The target is a bacterial glycosyltransferase, or possibly one domain of it.

Target sequence: KYIGILSRFQKRPFLKVFDYMVLLSGPEPQRSLLEDILLKSFRNTTQKVLFVRGIFSEEELENNNPNISIKNLLLGADLEEALNSSEVIISRPGYTTLMDLAKLQKKAFFIPTPGQPEQKYLAKRLQKQEMAPFCQQEEFAIQKLEKLKEYPALQDTGFGFDRSSLFGLFEGK

Starting nanobody, numbered sequentially rather than by an antibody scheme: QVQLVESGGALVQPGGSLRLSCAASGFAVSDYSSRWYRQAPGKEREWVAGMLKITGDTSYEDSVKGRFTISRDDARNTVYLQMNSLKPEDTAVYYCNVKGDREYWGQGTQVTVSS

Backbone model:
Amino acid sequence: KYIGILSRFQKRPFLKVFDYMVLLSGPEPQRSLLEDILLKSFRNTTQKVLFVRGIFSEEELENNNPNISIKNLLLGADLEEALNSSEVIISRPGYTTLMDLAKLQKKAFFIPTPGQPEQKYLAKRLQKQEMAPFCQQEEFAIQKLEKLKEYPALQDTGFGFDRSSLFGLFEGK
Amino acid sequence: QVQLVESGGALVQPGGSLRLSCAASGFAVSDYSSRWYRQAPGKEREWVAGMLKITGDTSYEDSVKGRFTISRDDARNTVYLQMNSLKPEDTAVYYCNVKGDREYWGQGTQVTVSS
């Protein structure tokens, strides 16, 4: 149960390390399916990627590309540091994630979960408002990331984006 | 109890080298991301170099890249900044900083580069 905590994170003087941070979340099987798509897509990358799997596991996923760092889970200060150290965040368009990324003024590329129309609706709205691009999970290819050139970083003060309106989805509790 | 203490600042000629040290007590530096900042008179404090806790990766502000190197010695609980090819523009008070669930700052060490 979340209440009253809108932002746990602070924008920090930037320690730029990663070109991309993949931040996976949500239930199986879609988490694993997106993981497979993204790992395959980044397999031969020369850019620095931090890949956060969003799982509780002691098993480490093996990786042969030194440009990709893989973590099962990051929380709290470790997550905040990772976000602040990454230029672009690739994630599901969840409300909490969106608020965190806007507070940190990150560029974002969203991939809605198949079968979750609210995520798809939010992603379409963000793209229409010129805040962040997206694509459907099955359509992802590295070339889709070039859309990011057309978008600024998300902004805390909004581009007509009403944080109270988005936050209101949770206040119904 | 918790403390960061910088040392190694000095007056040096352009082109010279210095190594700054940042000794920690009361906590292990390996539990934190380590950073160096600097502040010239009348200017805002600016980030210079950092080392991420989660991956160990380092990064540098563009004007020092290739000249400065951040490193860490866990046995001595100390963070270093090796500064080579120093320029007058590097003159500043240099601050050590660590960040995790808490954030700690040292009090700074003066580096002056002049002929």

All structures and binding outcomes here are computed predictions, not laboratory measurements.

Problem: Ser33, in the binder's CDR1, hydrogen-bonds to Glu81 on a target helix. What does S33D do?

Solution: The variant is predicted to bind far worse than the start, which remains the baseline. Asp33 puts a negative charge beside Glu81, so repulsion is the likely cause. Binder Asp57 also trades packing on target Val17 for a hydrogen bond to target Ser69.

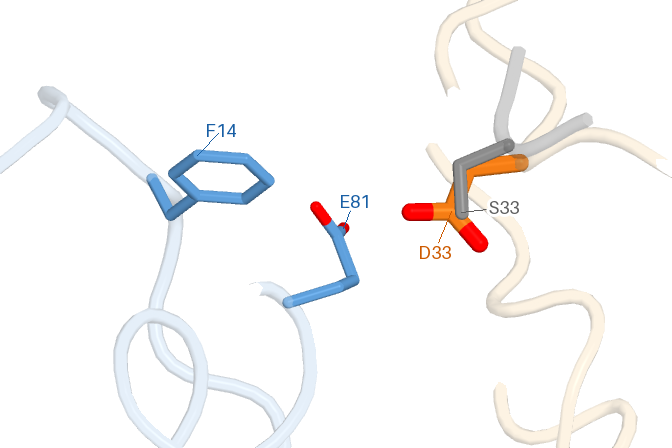
S33D near target Phe14 and Glu81, with the old side chain gray, the new one orange and target residues blue. These views use one predicted model apiece and draw its polar contacts as dashes; a bond that most other predictions lack is treated as absent in the text.

Problem: Binder Asp31 in CDR1 has no steady contact, while Gly100 and Asp101 in CDR3 only graze target Ala77. How does D31S+G100H+D101Y fare?

Solution: It ranks worse and is dropped. His100 and Tyr101 both pack against Ala77, Tyr101 hydrogen-bonds to its backbone, and binder Arg35 reaches target Phe14. These added contacts do not explain the decline.

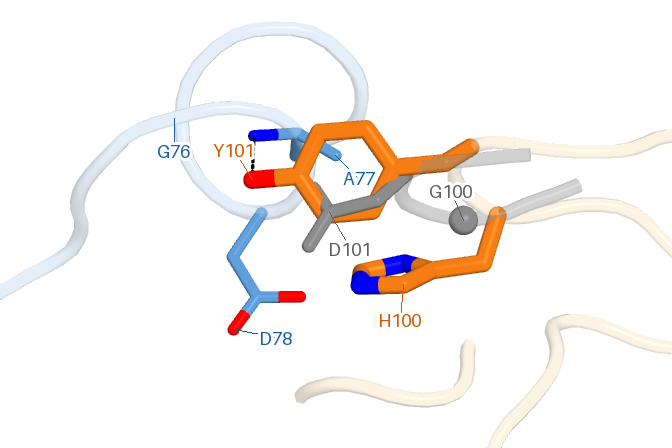
G100H and D101Y near target Gly76, Ala77 and Asp78.

Problem: Ile54, in the binder's CDR2, rests against target Leu74 and Asp78 and makes a backbone hydrogen bond to target Lys71. What follows from I54Y?

Solution: The calculation strongly disfavors it and cannot place the binder reliably. A tyrosine ring is probably too large for the space isoleucine fills. Ile54 stays.

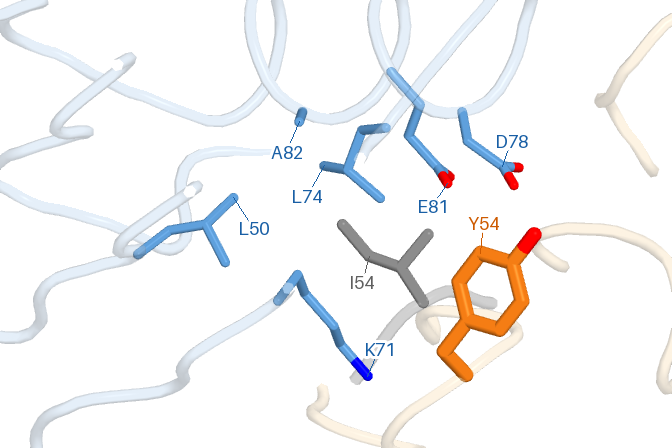
I54Y superposed on the baseline pose, near target Lys71, Leu74 and Asp78.

Problem: Binder Leu52, also in CDR2, sits among target Val17, Phe18, Glu81 and Ser85. What is the effect of L52F?

Solution: The variant scores below the baseline, so leucine is kept. Phe52 reaches target Leu50 and Ala82 but loses Ser85, while binder Ile54 now packs against target Lys71. The rigid ring may fit this largely nonpolar patch less comfortably.

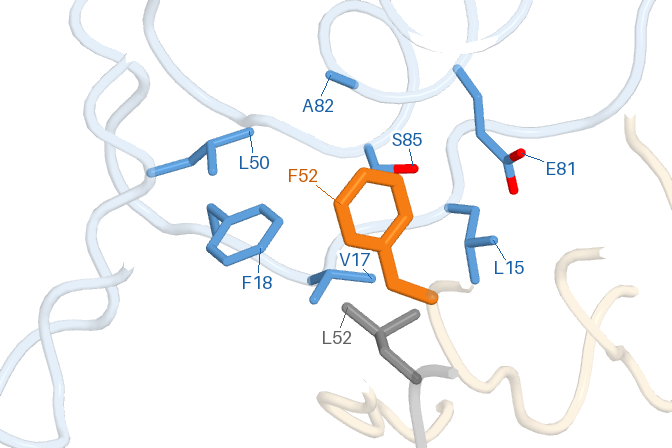
L52F among target Val17, Phe18, Leu50 and Glu81.

Problem: Binder Ser33 still has its hydrogen bond to target Glu81. What happens with S33A?

Solution: The modelled interface improves, and this becomes the baseline. Ala33 hardly touches Glu81, but the backbones of binder Lys53 and Ile54 now hydrogen-bond to it, and Ile54 packs against it too. A small, nonpolar residue seems to leave the glutamate free to engage CDR2.

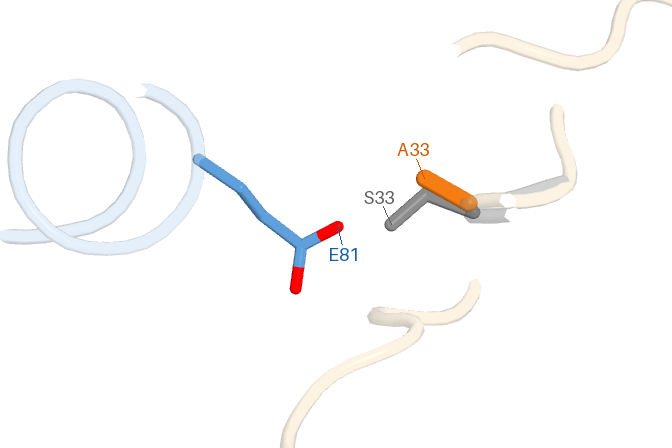
S33A beside target Glu81.

Problem: Binder Lys53 forms a salt bridge with target Asp78, Ile54 packs against target Leu74, Asp78, Glu81 and Ala82, and Gly100 grazes target Ala77. How does K53I+I54V+G100V compare?

Solution: It ranks far worse, with no dependable pose, and is discarded. Losing the positive charge and shortening Ile54 are both plausible causes, but this variant cannot separate them.

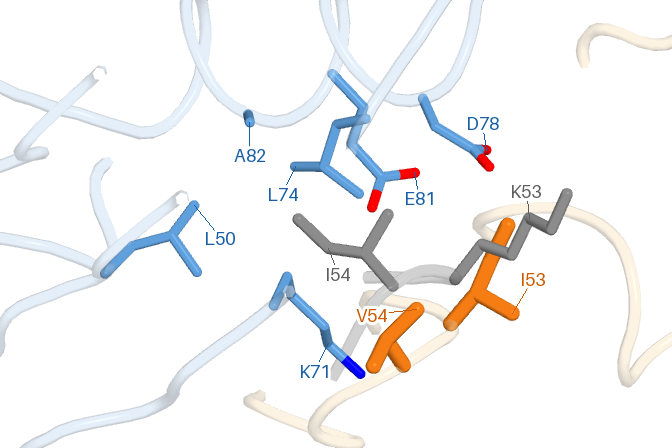
K53I and I54V superposed on the baseline pose, near target Leu74, Asp78 and Glu81.

Problem: Gly50, in the binder's CDR2, just brushes target Leu15. What does G50T bring?

Solution: It scores about level with the baseline and is not adopted. Thr50 packs against Leu15, while a salt bridge between binder Lys99 and target Glu80 disappears. Gain and loss may cancel.

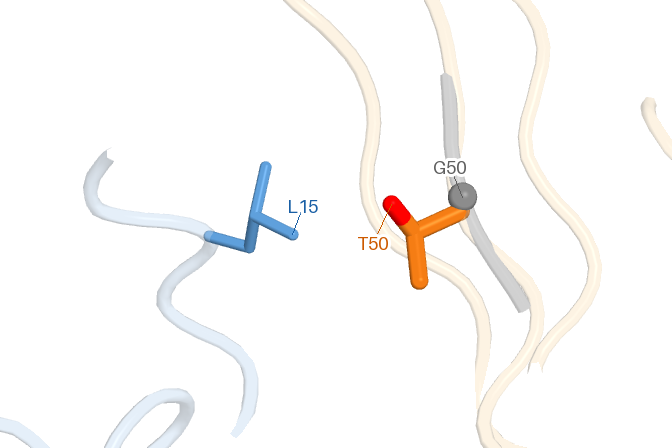
G50T beside target Leu15.

Problem: Besides pairing with target Asp78, binder Lys53 packs against it and bonds to target Glu81 through its backbone. What comes of K53M alone?

Solution: Predicted binding is far worse, and no convincing pose emerges. Methionine is similarly long and flexible but uncharged, which suggests that the charge is what matters beside these acidic residues. Lys53 stays.

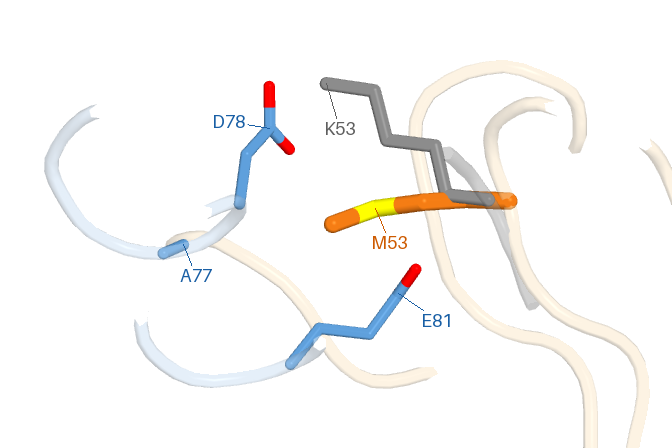
K53M superposed on the baseline pose, near target Ala77, Asp78 and Glu81.

Problem: Lys99, in the binder's CDR3, pairs with target Glu80 but lies near the like charge of target Arg12. Binder Gly50 and Asp101 lightly touch target Leu15 and Ala77, respectively. Where does G50L+K99Y+D101P rank?

Solution: It falls below the baseline and is set aside. Leu50 packs against target Val17, Tyr99 packs against and hydrogen-bonds to Arg12, and Pro101 has no steady contact. Binder Asp57 gains contacts with target Phe18 and Ser69. The lost Glu80 salt bridge may outweigh these gains, though no change is tested alone.

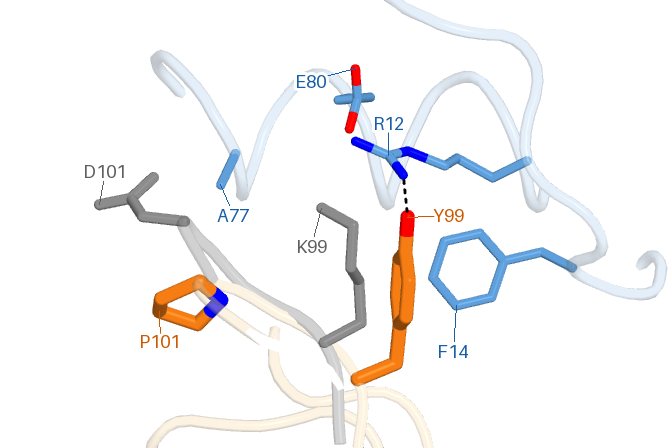
K99Y and D101P near target Arg12, Ala77 and Glu80.

Problem: Arg35, in the binder's CDR1, makes no lasting contact with the target. What does R35A do?

Solution: The variant is predicted to bind better and becomes the baseline. Ala35 makes no lasting contact either, but binder framework residue Trp47 now packs against target Phe14. Removing a long, positive side chain may let the target loop carrying Arg12 and Phe14 settle closer.

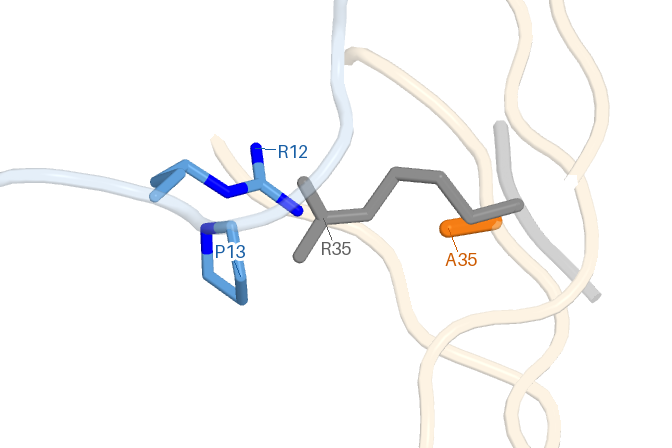
R35A near target Arg12 and Pro13.

Problem: Ser59, in the binder's CDR2, skims the target loop from Phe14 to Val17. How does S59T perform?

Solution: The ranking is essentially unchanged, so the baseline stands. Thr59 packs against Val17, presumably through its extra methyl group, with no clear benefit.

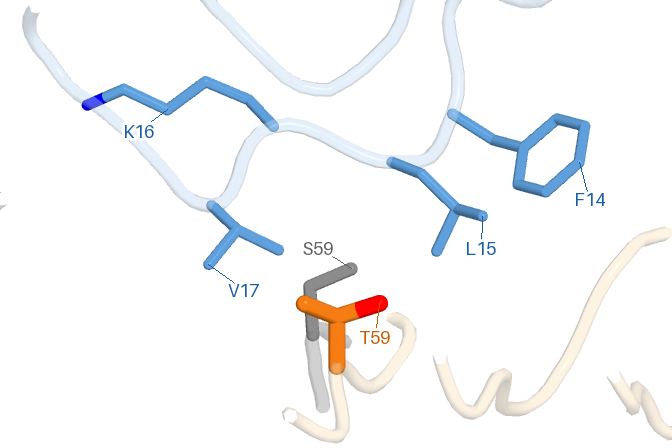
S59T beside target Phe14, Leu15, Lys16 and Val17.

Problem: Binder Leu52 now touches target Leu15 as well as Val17, Phe18, Glu81 and Ser85. What is the result of L52R?

Solution: The modelled interface deteriorates sharply, leaving no trustworthy pose. Although Glu81 offers an opposite charge, burying arginine among nonpolar side chains is probably too costly. Leu52 remains.

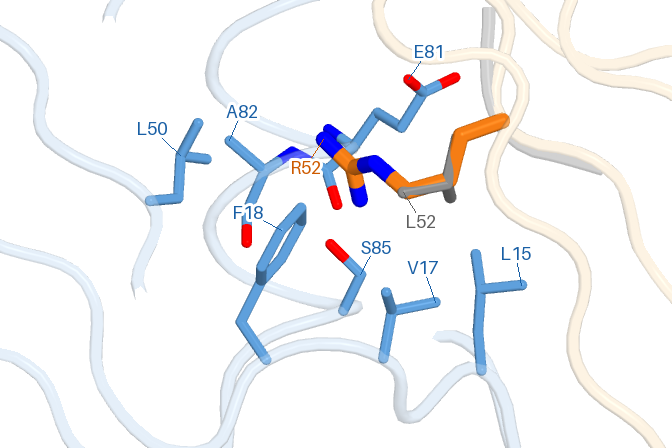
L52R superposed on the baseline pose, among target Leu15, Val17, Phe18 and Glu81.

Problem: Binder Ala28 and Ala35, both in CDR1, lack steady contacts, and Lys99 packs against target Arg12. What about A28T+A35R+K99Y?

Solution: The calculation disfavors this variant, and it is dropped. Thr28 stays clear of the target, Arg35 grazes target Pro13, and Tyr99 packs against Arg12 while hydrogen-bonding to it and to target Glu80. Undoing the favored R35A probably contributes, though the other changes may too.

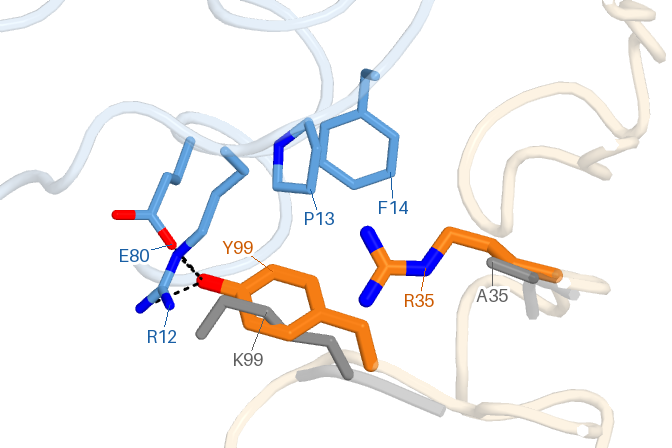
A35R and K99Y near target Arg12, Pro13, Phe14 and Glu80.

Problem: Thr55, in the binder's CDR2, leans on target Phe18. What does T55R do there?

Solution: It scores far below the baseline, and the binder's placement becomes uncertain. Arginine may be too long for this spot and may be repelled by nearby target Lys71. Threonine is retained.

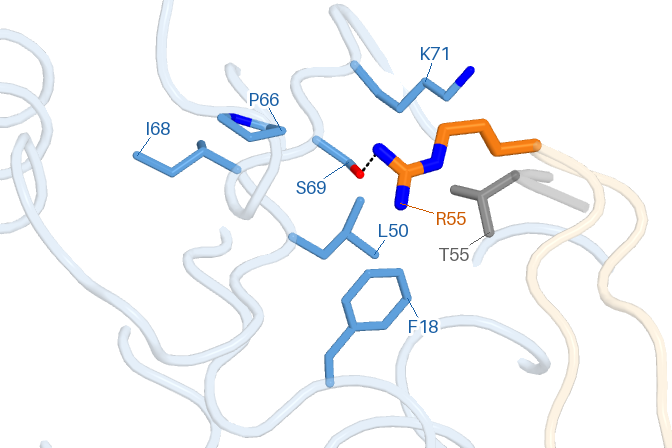
T55R superposed on the baseline pose, near target Phe18, Ser69 and Lys71.

Problem: Binder Thr58, in CDR2, makes only glancing contact with target Val17. How does T58S fare?

Solution: It ranks about the same and is not carried forward. Ser58 touches Val17 just as lightly, so the methyl group appears to contribute little.

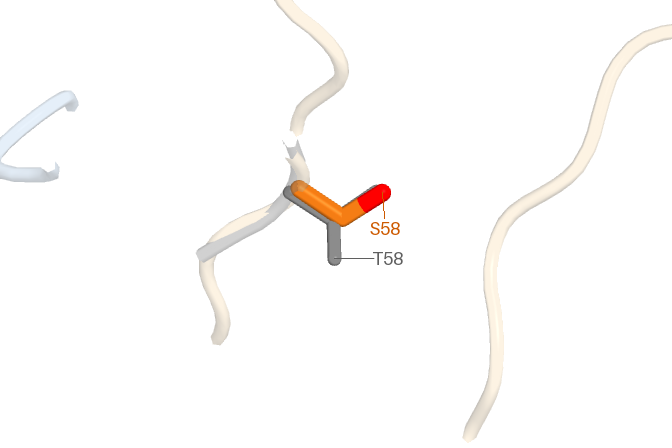
T58S, with no target residue close enough to be drawn.

Problem: Binder Lys53 pairs with target Asp78, Ser59 skims target Phe14 to Val17, and Lys99 lies against target Arg12. What does K53R+S59T+K99R produce?

Solution: This variant ranks better and takes over as the baseline. Arg53 keeps the Asp78 salt bridge and the backbone bond to target Glu81. Thr59 packs against target Leu15 and Val17 and hydrogen-bonds to the backbone of target Lys16. Arg99 still lies against Arg12 despite their like charges, adding a hydrogen bond to target Gln10 and a salt bridge with target Glu80. S59T alone made little difference, so the arginines or the combination probably account for the gain.

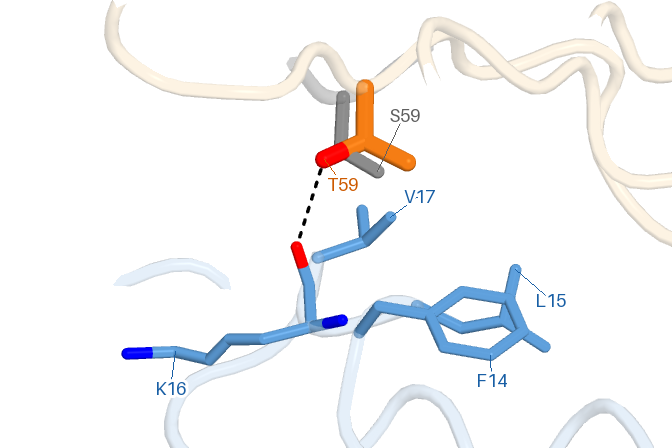
S59T beside target Leu15, Lys16 and Val17.

Problem: Binder Arg99 links target Gln10 and Glu80 while lying against the positive charge of target Arg12. What follows from R99M?

Solution: The variant is predicted to bind far worse, so Arg99 stays. Met99 keeps the packing against Arg12 but loses both polar links, which appear to be worth much more than relief from the like charge.

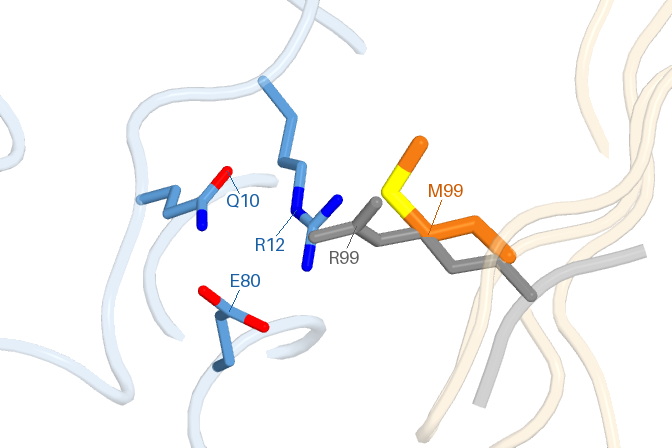
R99M near target Gln10, Arg12 and Glu80.

Problem: In CDR2, binder Leu52 packs against target Val17 and Phe18, Arg53 pairs with target Asp78, and Ile54 rests on target Leu74 and Ala82. How does L52Y+R53H+I54N compare?

Solution: It scores far below the baseline and yields no reliable pose. It enlarges Leu52, largely removes the charge of Arg53 and makes Ile54 polar, any of which could be responsible.

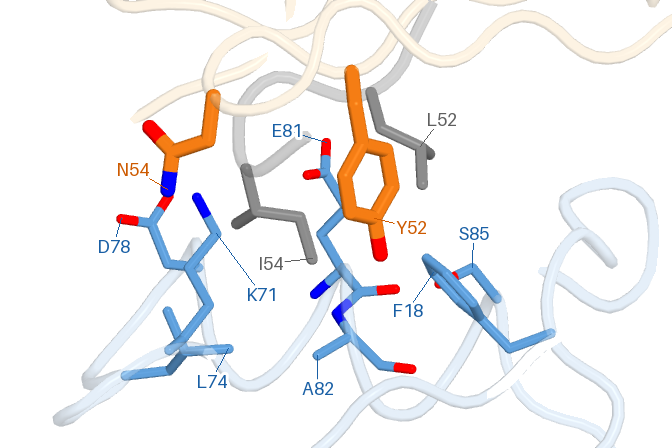
L52Y and I54N superposed on the baseline pose, near target Phe18, Leu74 and Glu81.

The best design overall carries S33A+R35A+K53R+S59T+K99R. It ranks far better than the start, and its interface is predicted with confidence.

Final sequence: QVQLVESGGALVQPGGSLRLSCAASGFAVSDYASAWYRQAPGKEREWVAGMLRITGDTTYEDSVKGRFTISRDDARNTVYLQMNSLKPEDTAVYYCNVRGDREYWGQGTQVTVSS

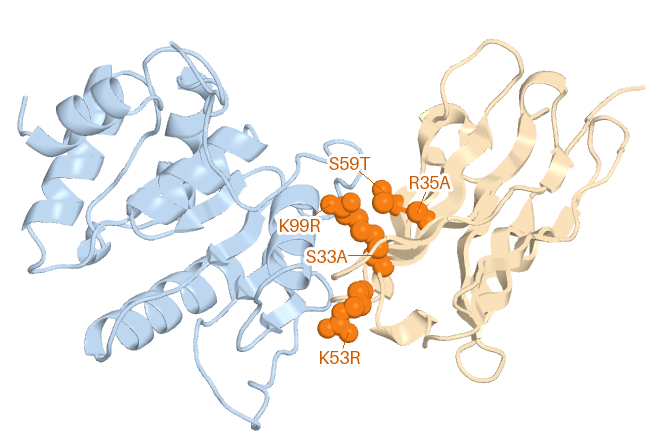
The final complex, with the target pale blue, the binder pale orange and the changed side chains as orange spheres.

Against this target, the predictions favor an interface built on CDR2. Binder Leu52 and Ile54 supply medium-sized aliphatic side chains, the first for target Val17 and Phe18, the second for target Leu74 and Ala82. Compact Thr55 and Thr59 cover the target's loop residues Leu15 to Phe18, and Asp57 pairs with target Lys48. From the binder's framework, Trp47 meets target Phe14 and Tyr37 hydrogen-bonds to target Arg12.

The predictions also favor long, positive side chains at binder positions 53 and 99, facing target Asp78 and Glu80, and alanine at 33 and 35. They disfavor an acid at 33, aromatic rings at 52 or 54, arginine at 35, 52 or 55, and loss of charge at 53 or 99. Extra contacts alone are a poor guide, since several variants gain them and still rank worse.